# Shaping an antibody against a BclA C-terminal domain

The target is a BclA C-terminal domain-containing protein from the Bacillus cereus group, and the sequence here may be just one domain of it. The binder is an antibody Fv, with each chain numbered sequentially.

Target: MNPATVQVADGNAVPLTFNSVINGTAISHTPGSTNITLAPNQTYYAFYEASSNLGFADQGTAILQLELNGSLLNGSQSEVNLSQTATNFPPDFTRLSLSSGAVFNTGAGTNTLTLVNASGHAIDVEGANINIIKLQ

Starting antibody: VH: EVQLVESGGGLVQPGGSLRLSCAASGFTFSSYWMSWVRQAPGKGLEWVSLISRNSDRIYYADSVKGRFTISRDNSKNTLYLQMNSLRAEDTAVYYCAREEKGDKNIGLDVWGQGTLVTVSS VL: DIQMTQSPSSLSASVGDRVTITCQASQDIGDFLNWYQQKPGKAPKLLIYDATTLQTGVPSRFSGSGSGTDFTFTISSLQPEDIATYYCQQDAFVPYTFGQGTKVEIK

Modelled complex:
């Protein structure tokens, strides 16, 4: 979870500065890291929410997604778009909400979950939070 | 030892085609985003193309879009650049370079030695 | 596309001199600015990333500063082995773009 604004390059993960609640050992995260470690051979539900602007882009799309071991979790991508039709909308004054989730299985070995910027450009991310529930 | 080695450069006539390869060793190739960067003789650096670790994100410079195709084979630890419809202005040394994506944005931290492509009659 | 303008295009300095190179982006790129060194006949070498962070193994006489649109690269005490062309490069936006380079020579 990261309540402060952070700049995230395309293809990079959003850092989470706090652990609000962690129960058990199947889910672990070091505060300040981007990586959430999940126990192998389990089923999880993960849901995220964040605020973002277009960062430094004049127009375009902000896209976040969940990745397991660097691969997109299908259905976890969220997207917002602003058209460049007004020059009085600087990116740092416009905040857009992005949220999505996925149900997925972990494999054998190491399982690392990240929230990743997939926008094609750098963005600012604020208030990022992720909720993970181990199923079964 | 982390290493990138380009090959496949040479002399080609305008309108011709050439395929460059970049062999990676000493690191987990499939974990990195890869770029091609070129440098015309006596000139500065120009980024050409970028490919994500799983080839699901691919980008080109406008100067090569539609003519060049970047690809990778993670089972062979090899990056490719297929160059079609070559022009005199494509004459350059072509470098491959890796980029780490994760918790830090590090830039192009390892480069190959380059391979020269000359496009002339 | 983001245009990166380096200044100066070339410079000559004595061993031990402080050398400063500037780089200006055509729009705000945050901290997403890298500096590379290229010696004649060699591939570029990453020196600094995220505007200010020294790459592992790079001598501490190299430094970077700035954010947004205006960036500075500094060699605090020029050494003979620092003869090279230096490039800034932004990676906030695709296409990645480089400055035109600054050639550094010893007097």
């Amino acid at each position: 979870m990261n309540p402060a604004t952070v700049q995230v390059a395309d293809g990079n993960a959003v850092p989470l500065t706090f652990n609000s609640v962690i129960n058990g050992t199947a889910i672990s995260h070091t505060p300040g890291s981007t990586n959430i470690t999940l126990a192998p051979n389990q089923t999880y539900y993960a849901f995220y929410e964040a605020s973002s602007n277009l960062g430094f882009a004049d127009q375009g799309t902000a896209i976040l997604q969940l990745e397991l071991n660097g691969s997109l979790l299908n259905g976890s991508q969220s997207e917002v778009n602003l058209s460049q039709t007004a020059t009085n909308f600087p990116p740092d004054f416009t905040r857009l909400s992005l949220s999505s989730g996925a149900v997925f299985n972990t494999g054998a070995g190491t399982n690392t979950l990240t929230l990743v910027n997939a926008s094609g450009h750098a963005i600012d991310v604020e208030g990022a939070n992720i909720n993970i529930i181990k199923l079964q | 030892e982390v290493q990138l080695v380009e090959s496949g450069g040479g002399l080609v006539q305008p309108g011709g085609s050439l395929r460059l390869s970049c062999a990676a060793s000493g690191f987990t190739f499939s974990s990195y985003w890869m770029s091609w960067v070129r440098q015309a003789p006596g000139k500065g650096l120009e980024w050409v193309s970028l490919i994500s670790r799983n080839s699901d994100r691919i980008y080109y410079a406008d100067s090569v879009k539609g003519r060049f195709t970047i690809s990778r084979d993670n089972s062979k630890n090899t990056l490719y650049l297929q160059m079609n419809s070559l022009r005199a202005e494509d004459t350059a040394v072509y470098y491959c370079a890796r980029e780490e994506k994760g918790d830090k944005n590090i830039g192009l931290d390892v480069w190959g030695q380059g391979t020269l492509v000359t496009v002339s009659s | 596309d983001i245009q990166m303008t380096q200044s100066p295009s070339s410079l000559s300095a004595s061993v031990g001199d402080r050398v400063t190179i500037t780089c200006q982006a055509s729009q705000d790129i945050g901290d997403f600015l890298n500096w590379y060194q290229q010696k004649p006949g060699k591939a570029p070498k990453l020196l600094i990333y995220d505007a200010t962070t020294l790459q592992t193994g790079v001598p501490s006489r190299f430094s970077g500063s700035g954010s947004g649109t205006d960036f500075t690269f500094t060699i605090s005490s020029l050494q003979p082995e620092d003869i090279a062309t230096y490039y800034c490069q932004q990676d906030a936006f695709v296409p990645y773009t480089f400055g035109q380079g600054t050639k550094v020579e010893i007097k």

The site combines strand and loop residues. The heavy chain covers target Ala9 to Ala13 and reaches Glu67 and Ser71, while the light chain meets Gln7, Phe56 and the loop around His121. All structures and binding changes here are computed predictions, not observations. Each variant is built on the current lead and compared with it.

## Around target Gln7 and Ala9

From what the model says, heavy-chain N105I with light-chain G30Q and F32M likely diminishes binding sharply. In the starting antibody, Phe32 rests against target Gln7, Val8, Ala9, Phe56 and Ala122, Asn105 meets Ala9, and Gly30 grazes the surface. Flexible methionine may replace the ring poorly, but no reliable pose emerges to show which mutation matters.

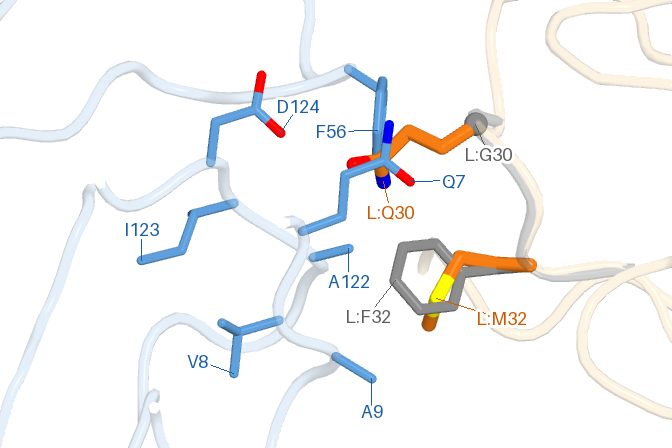
Light-chain F32M and G30Q, overlaid on the earlier pose near target Gln7, Ala9 and Phe56, with old side chains gray, new ones orange and target residues blue. Only one of the repeated predictions is pictured each time, with dashes for its possible hydrogen bonds; the description keeps to bonds found in a majority of the models.

Next to the current lead, the variant with heavy-chain K101N and K104Q plus light-chain F32A is predicted to bind far worse. Alanine removes the Phe32 ring, while the replaced lysines had hydrogen-bonded to the target: Lys101 to the Asp10 backbone, and Lys104 through its own backbone to Asn12. The new complex is too uncertain to separate these effects.

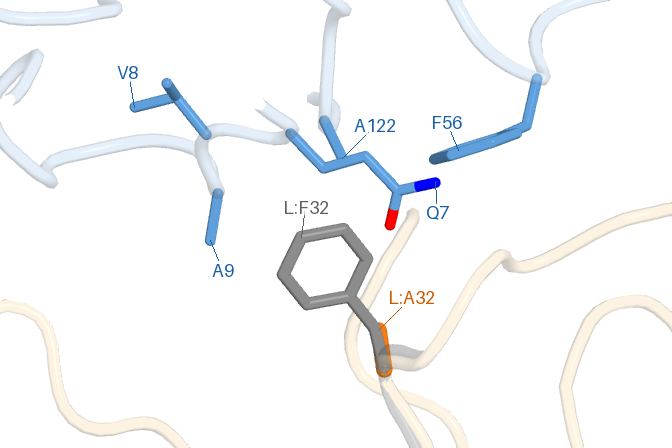
Light-chain F32A, overlaid on the earlier pose beside target Gln7, Val8, Ala9, Phe56 and Ala122.

## The Phe56 loop and Asn12

For predicted binding, light-chain F93Y is beneficial. Phe93 lay against target Phe56, Ala57 and His121. Tyrosine keeps the His121 contact and hydrogen-bonds to the Phe56 backbone, so its hydroxyl plausibly satisfies an exposed polar group. Light-chain Asp31 also gains packing against Gln7. This variant becomes the current lead.

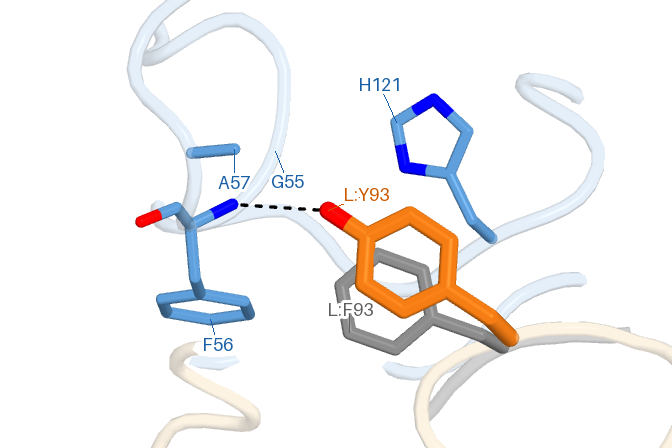
Light-chain F93Y with target Phe56, Ala57 and His121.

If heavy-chain K104S is tested, it is expected to come out behind the current lead. The backbone hydrogen bond to target Asn12 survives, though light-chain Asp31 loses its Gln7 packing. The local contacts do not explain the decline, and lysine stays.

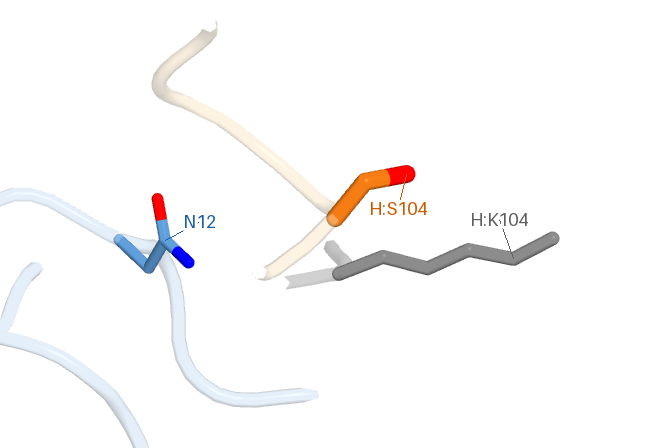
Heavy-chain K104S beside target Asn12.

Relative to the current lead, heavy-chain K104R with light-chain D28E and Y93F is predicted to bind far worse. Arg104 and Glu28 keep their predecessors' contacts, but Phe93 gives up the bond to the target Phe56 backbone. Light-chain Asp31 loses its hold on Gln7, and heavy-chain Asp56 comes near the like-charged target Glu67. New hydrogen bonds to target Asp10 and Gly120 apparently cannot compensate.

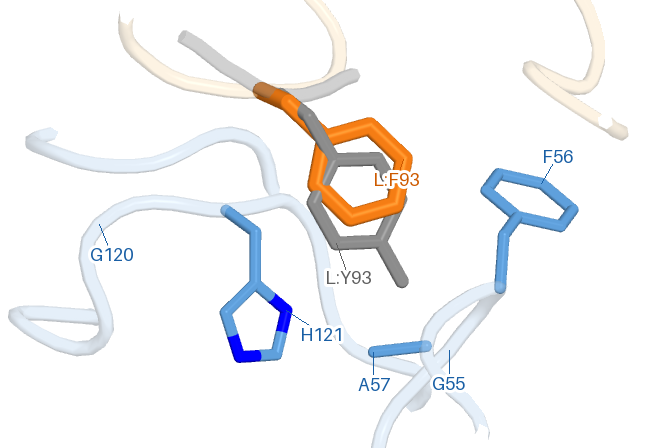
Light-chain Y93F with target Phe56, Ala57 and His121.

## Target Gly120 and Asp10

The model suggests that light-chain V94T has little effect on binding. Threonine is similar in size to valine and likewise only brushes target Gly120. Heavy-chain Tyr59 gains a hydrogen bond to Asp10, but the current lead stands.

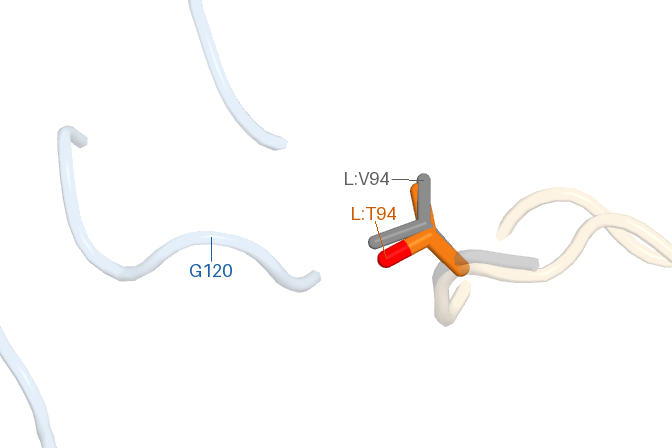
Light-chain V94T beside target Gly120.

Compared with the current lead, the heavy-chain W33H, K104R and N105P variant is expected to bind much worse. Trp33 had covered target Asp10 and Gly11, with Lys104 bonded to Asn12 and Asn105 against Ala9. Histidine offers less surface and proline constrains the backbone, but without a dependable pose these remain possible causes only.

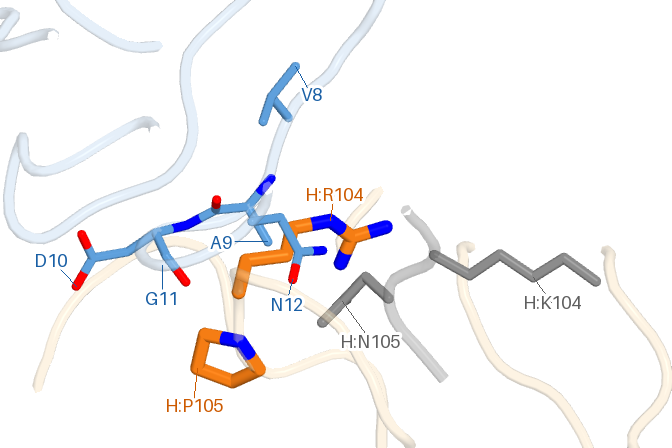
Heavy-chain K104R and N105P, overlaid on the earlier pose along target Val8 to Asn12.

For binding to the target, light-chain D28E, V94T and P95E together are computed to help. Thr94 now hydrogen-bonds to target Asp10 and makes two bonds to the Gly120 backbone. Glu28 still lies against Phe56, and Glu95, like the proline before it, makes no lasting contact. Heavy-chain Arg53 gains a salt bridge to Glu67 and Asn54 a bond to Ser71, while some light-chain contacts with Gln7 and Val8 disappear.

Since V94T alone is predicted to be neutral, removing the rigid proline may let the loop settle against Gly120, though no variant isolates that effect. All three mutations carry forward.

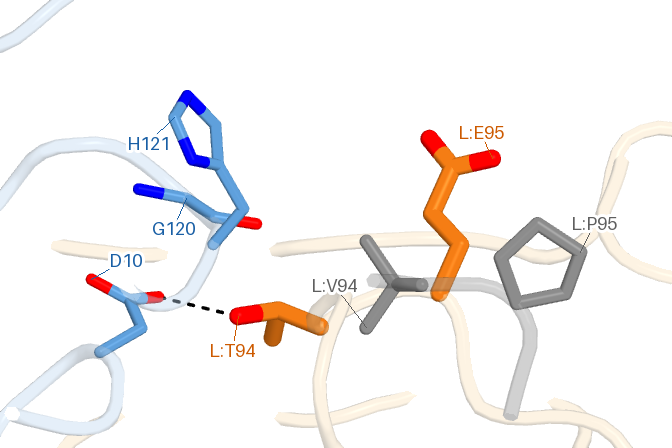
Light-chain V94T and P95E with target Asp10, Gly120 and His121.

## Heavy-chain CDR2 and light-chain CDR3

If tested, heavy-chain N54S is expected to finish about level with the current lead. Asn54 hydrogen-bonds to target Ser71 and the Gly70 backbone, whereas the shorter serine holds no stable contact. Those bonds seem to add little, perhaps because water serves equally well. Asn54 stays.

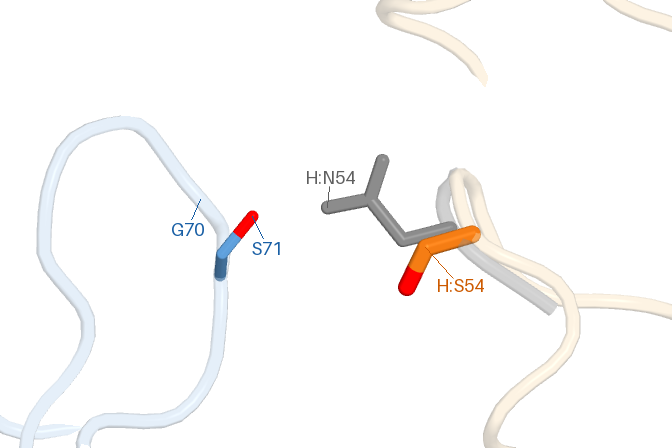
Heavy-chain N54S near target Gly70 and Ser71.

Relative to the current lead, heavy-chain Y59F with light-chain I29K and Y93R is predicted to bind better. Tyr93 by now only packs against target Phe56 and His121. Arg93 bonds to the Phe56 backbone, forms a salt bridge with Asp58, and lies along Gln59 and His121. Its long, positive side chain seems well suited to this acidic loop.

Phe59 loses tyrosine's bond to target Asp10, and Lys29, like isoleucine, hardly reaches the target. Light-chain Asp31 gains two bonds to Gln7, and heavy-chain Arg57 gains one to the Ala118 backbone. The credit belongs to the combination, which becomes the current lead.

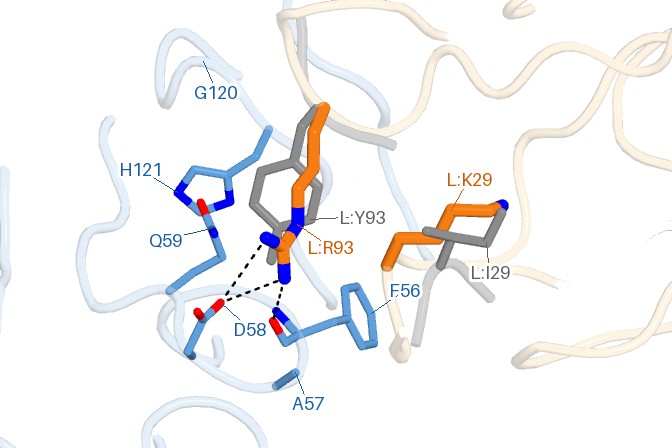
Light-chain Y93R and I29K with target Phe56, Asp58, Gln59 and His121.

## Light-chain CDR1 and heavy-chain CDR3

According to the model, heavy-chain K104E with light-chain F32Y and R93Y likely weakens binding greatly. Tyr93 cannot keep arginine's salt bridge to target Asp58, Tyr32 adds a hydroxyl where phenylalanine was packed, and Glu104 reverses a charge beside Asn12. No trustworthy pose is available to tell these apart.

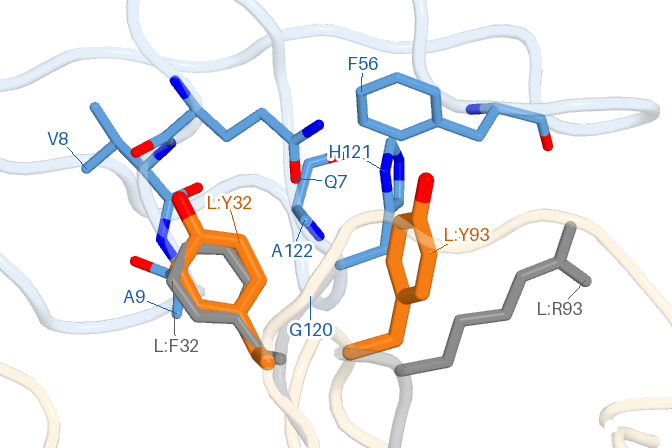
Light-chain R93Y and F32Y, overlaid on the earlier pose near target Gln7, Phe56 and His121.

Next to the current lead, heavy-chain K101T with light-chain G30R and T94N is predicted to bind far worse. The mutations replace the residues bonded to the target Asp10 and Gly120 backbones, and put a bulky arginine where glycine skimmed Gln7 and Phe56. Lost bonds or crowding could contribute, but the pose is unresolved.

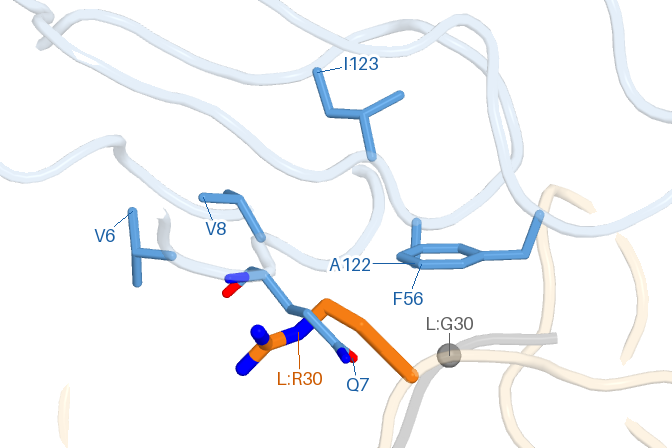
Light-chain G30R, overlaid on the earlier pose near target Gln7 and Phe56.

For predicted binding, light-chain D31G is very harmful. Asp31 packs against target Gln7 and hydrogen-bonds to it through both side chain and backbone. Glycine removes the side chain and may loosen the loop. Although the variant has no reliable pose, this single mutation points directly to the importance of Asp31.

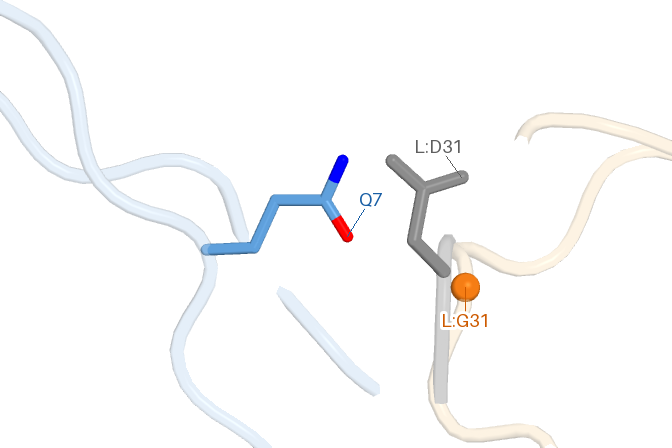
Light-chain D31G, overlaid on the earlier pose beside target Gln7.

If heavy-chain K101L and G102V with light-chain Q27Y are tested, they are expected to fall far behind the current lead. Leucine's side chain cannot hydrogen-bond to the target Asp10 backbone, and branched valine may disturb the backbone bonds Gly102 makes with Asn12 and Ala13. Gln27 had only grazed Ala57 and Asp58. Again, no convincing pose emerges.

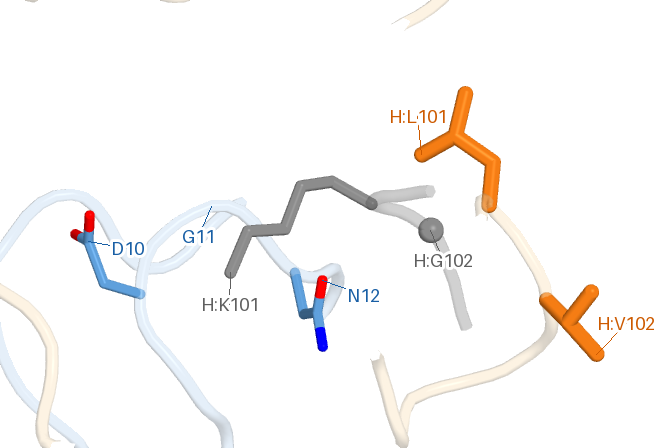
Heavy-chain K101L and G102V, overlaid on the earlier pose along target Asp10, Gly11 and Asn12.

## The whole interface

The best design carries heavy-chain Y59F and light-chain D28E, I29K, F93R, V94T and P95E. It is predicted to bind far better than the starting antibody, with a confidently modelled interface.

Final antibody: VH: EVQLVESGGGLVQPGGSLRLSCAASGFTFSSYWMSWVRQAPGKGLEWVSLISRNSDRIFYADSVKGRFTISRDNSKNTLYLQMNSLRAEDTAVYYCAREEKGDKNIGLDVWGQGTLVTVSS VL: DIQMTQSPSSLSASVGDRVTITCQASQEKGDFLNWYQQKPGKAPKLLIYDATTLQTGVPSRFSGSGSGTDFTFTISSLQPEDIATYYCQQDARTEYTFGQGTKVEIK

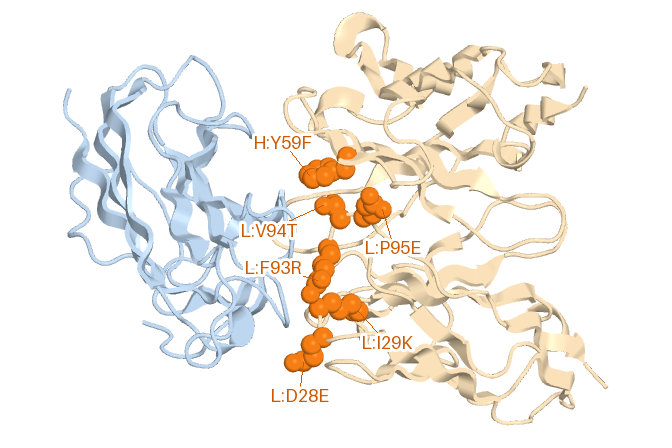
The final complex, with the target pale blue, the antibody pale orange and side chains that differ from the start as orange spheres.

The predictions favor keeping the contacts along target Gln7 to Ala13. On the light chain, that means Asp31 hydrogen-bonding to Gln7 and the Phe32 ring packed beside it. On the heavy chain, it means Trp33 over Gly11, Arg57 paired with Asp10, and Lys101, Gly102, Lys104 and Asn105 along the same stretch. Only Asp31 and Lys104 were probed alone, so the case for the others is less direct.

At light-chain position 93, the predictions favor a hydrogen-bond donor for the target Phe56 backbone, with arginine also reaching Asp58. Thr94 against Gly120 is favored in company with Glu28 and Glu95, while heavy-chain position 54 tolerates serine. The changes to avoid are removing the Asp31 side chain, shortening Lys104 to serine, and making combined substitutions that disturb heavy-chain CDR3 or light-chain positions 30 and 32.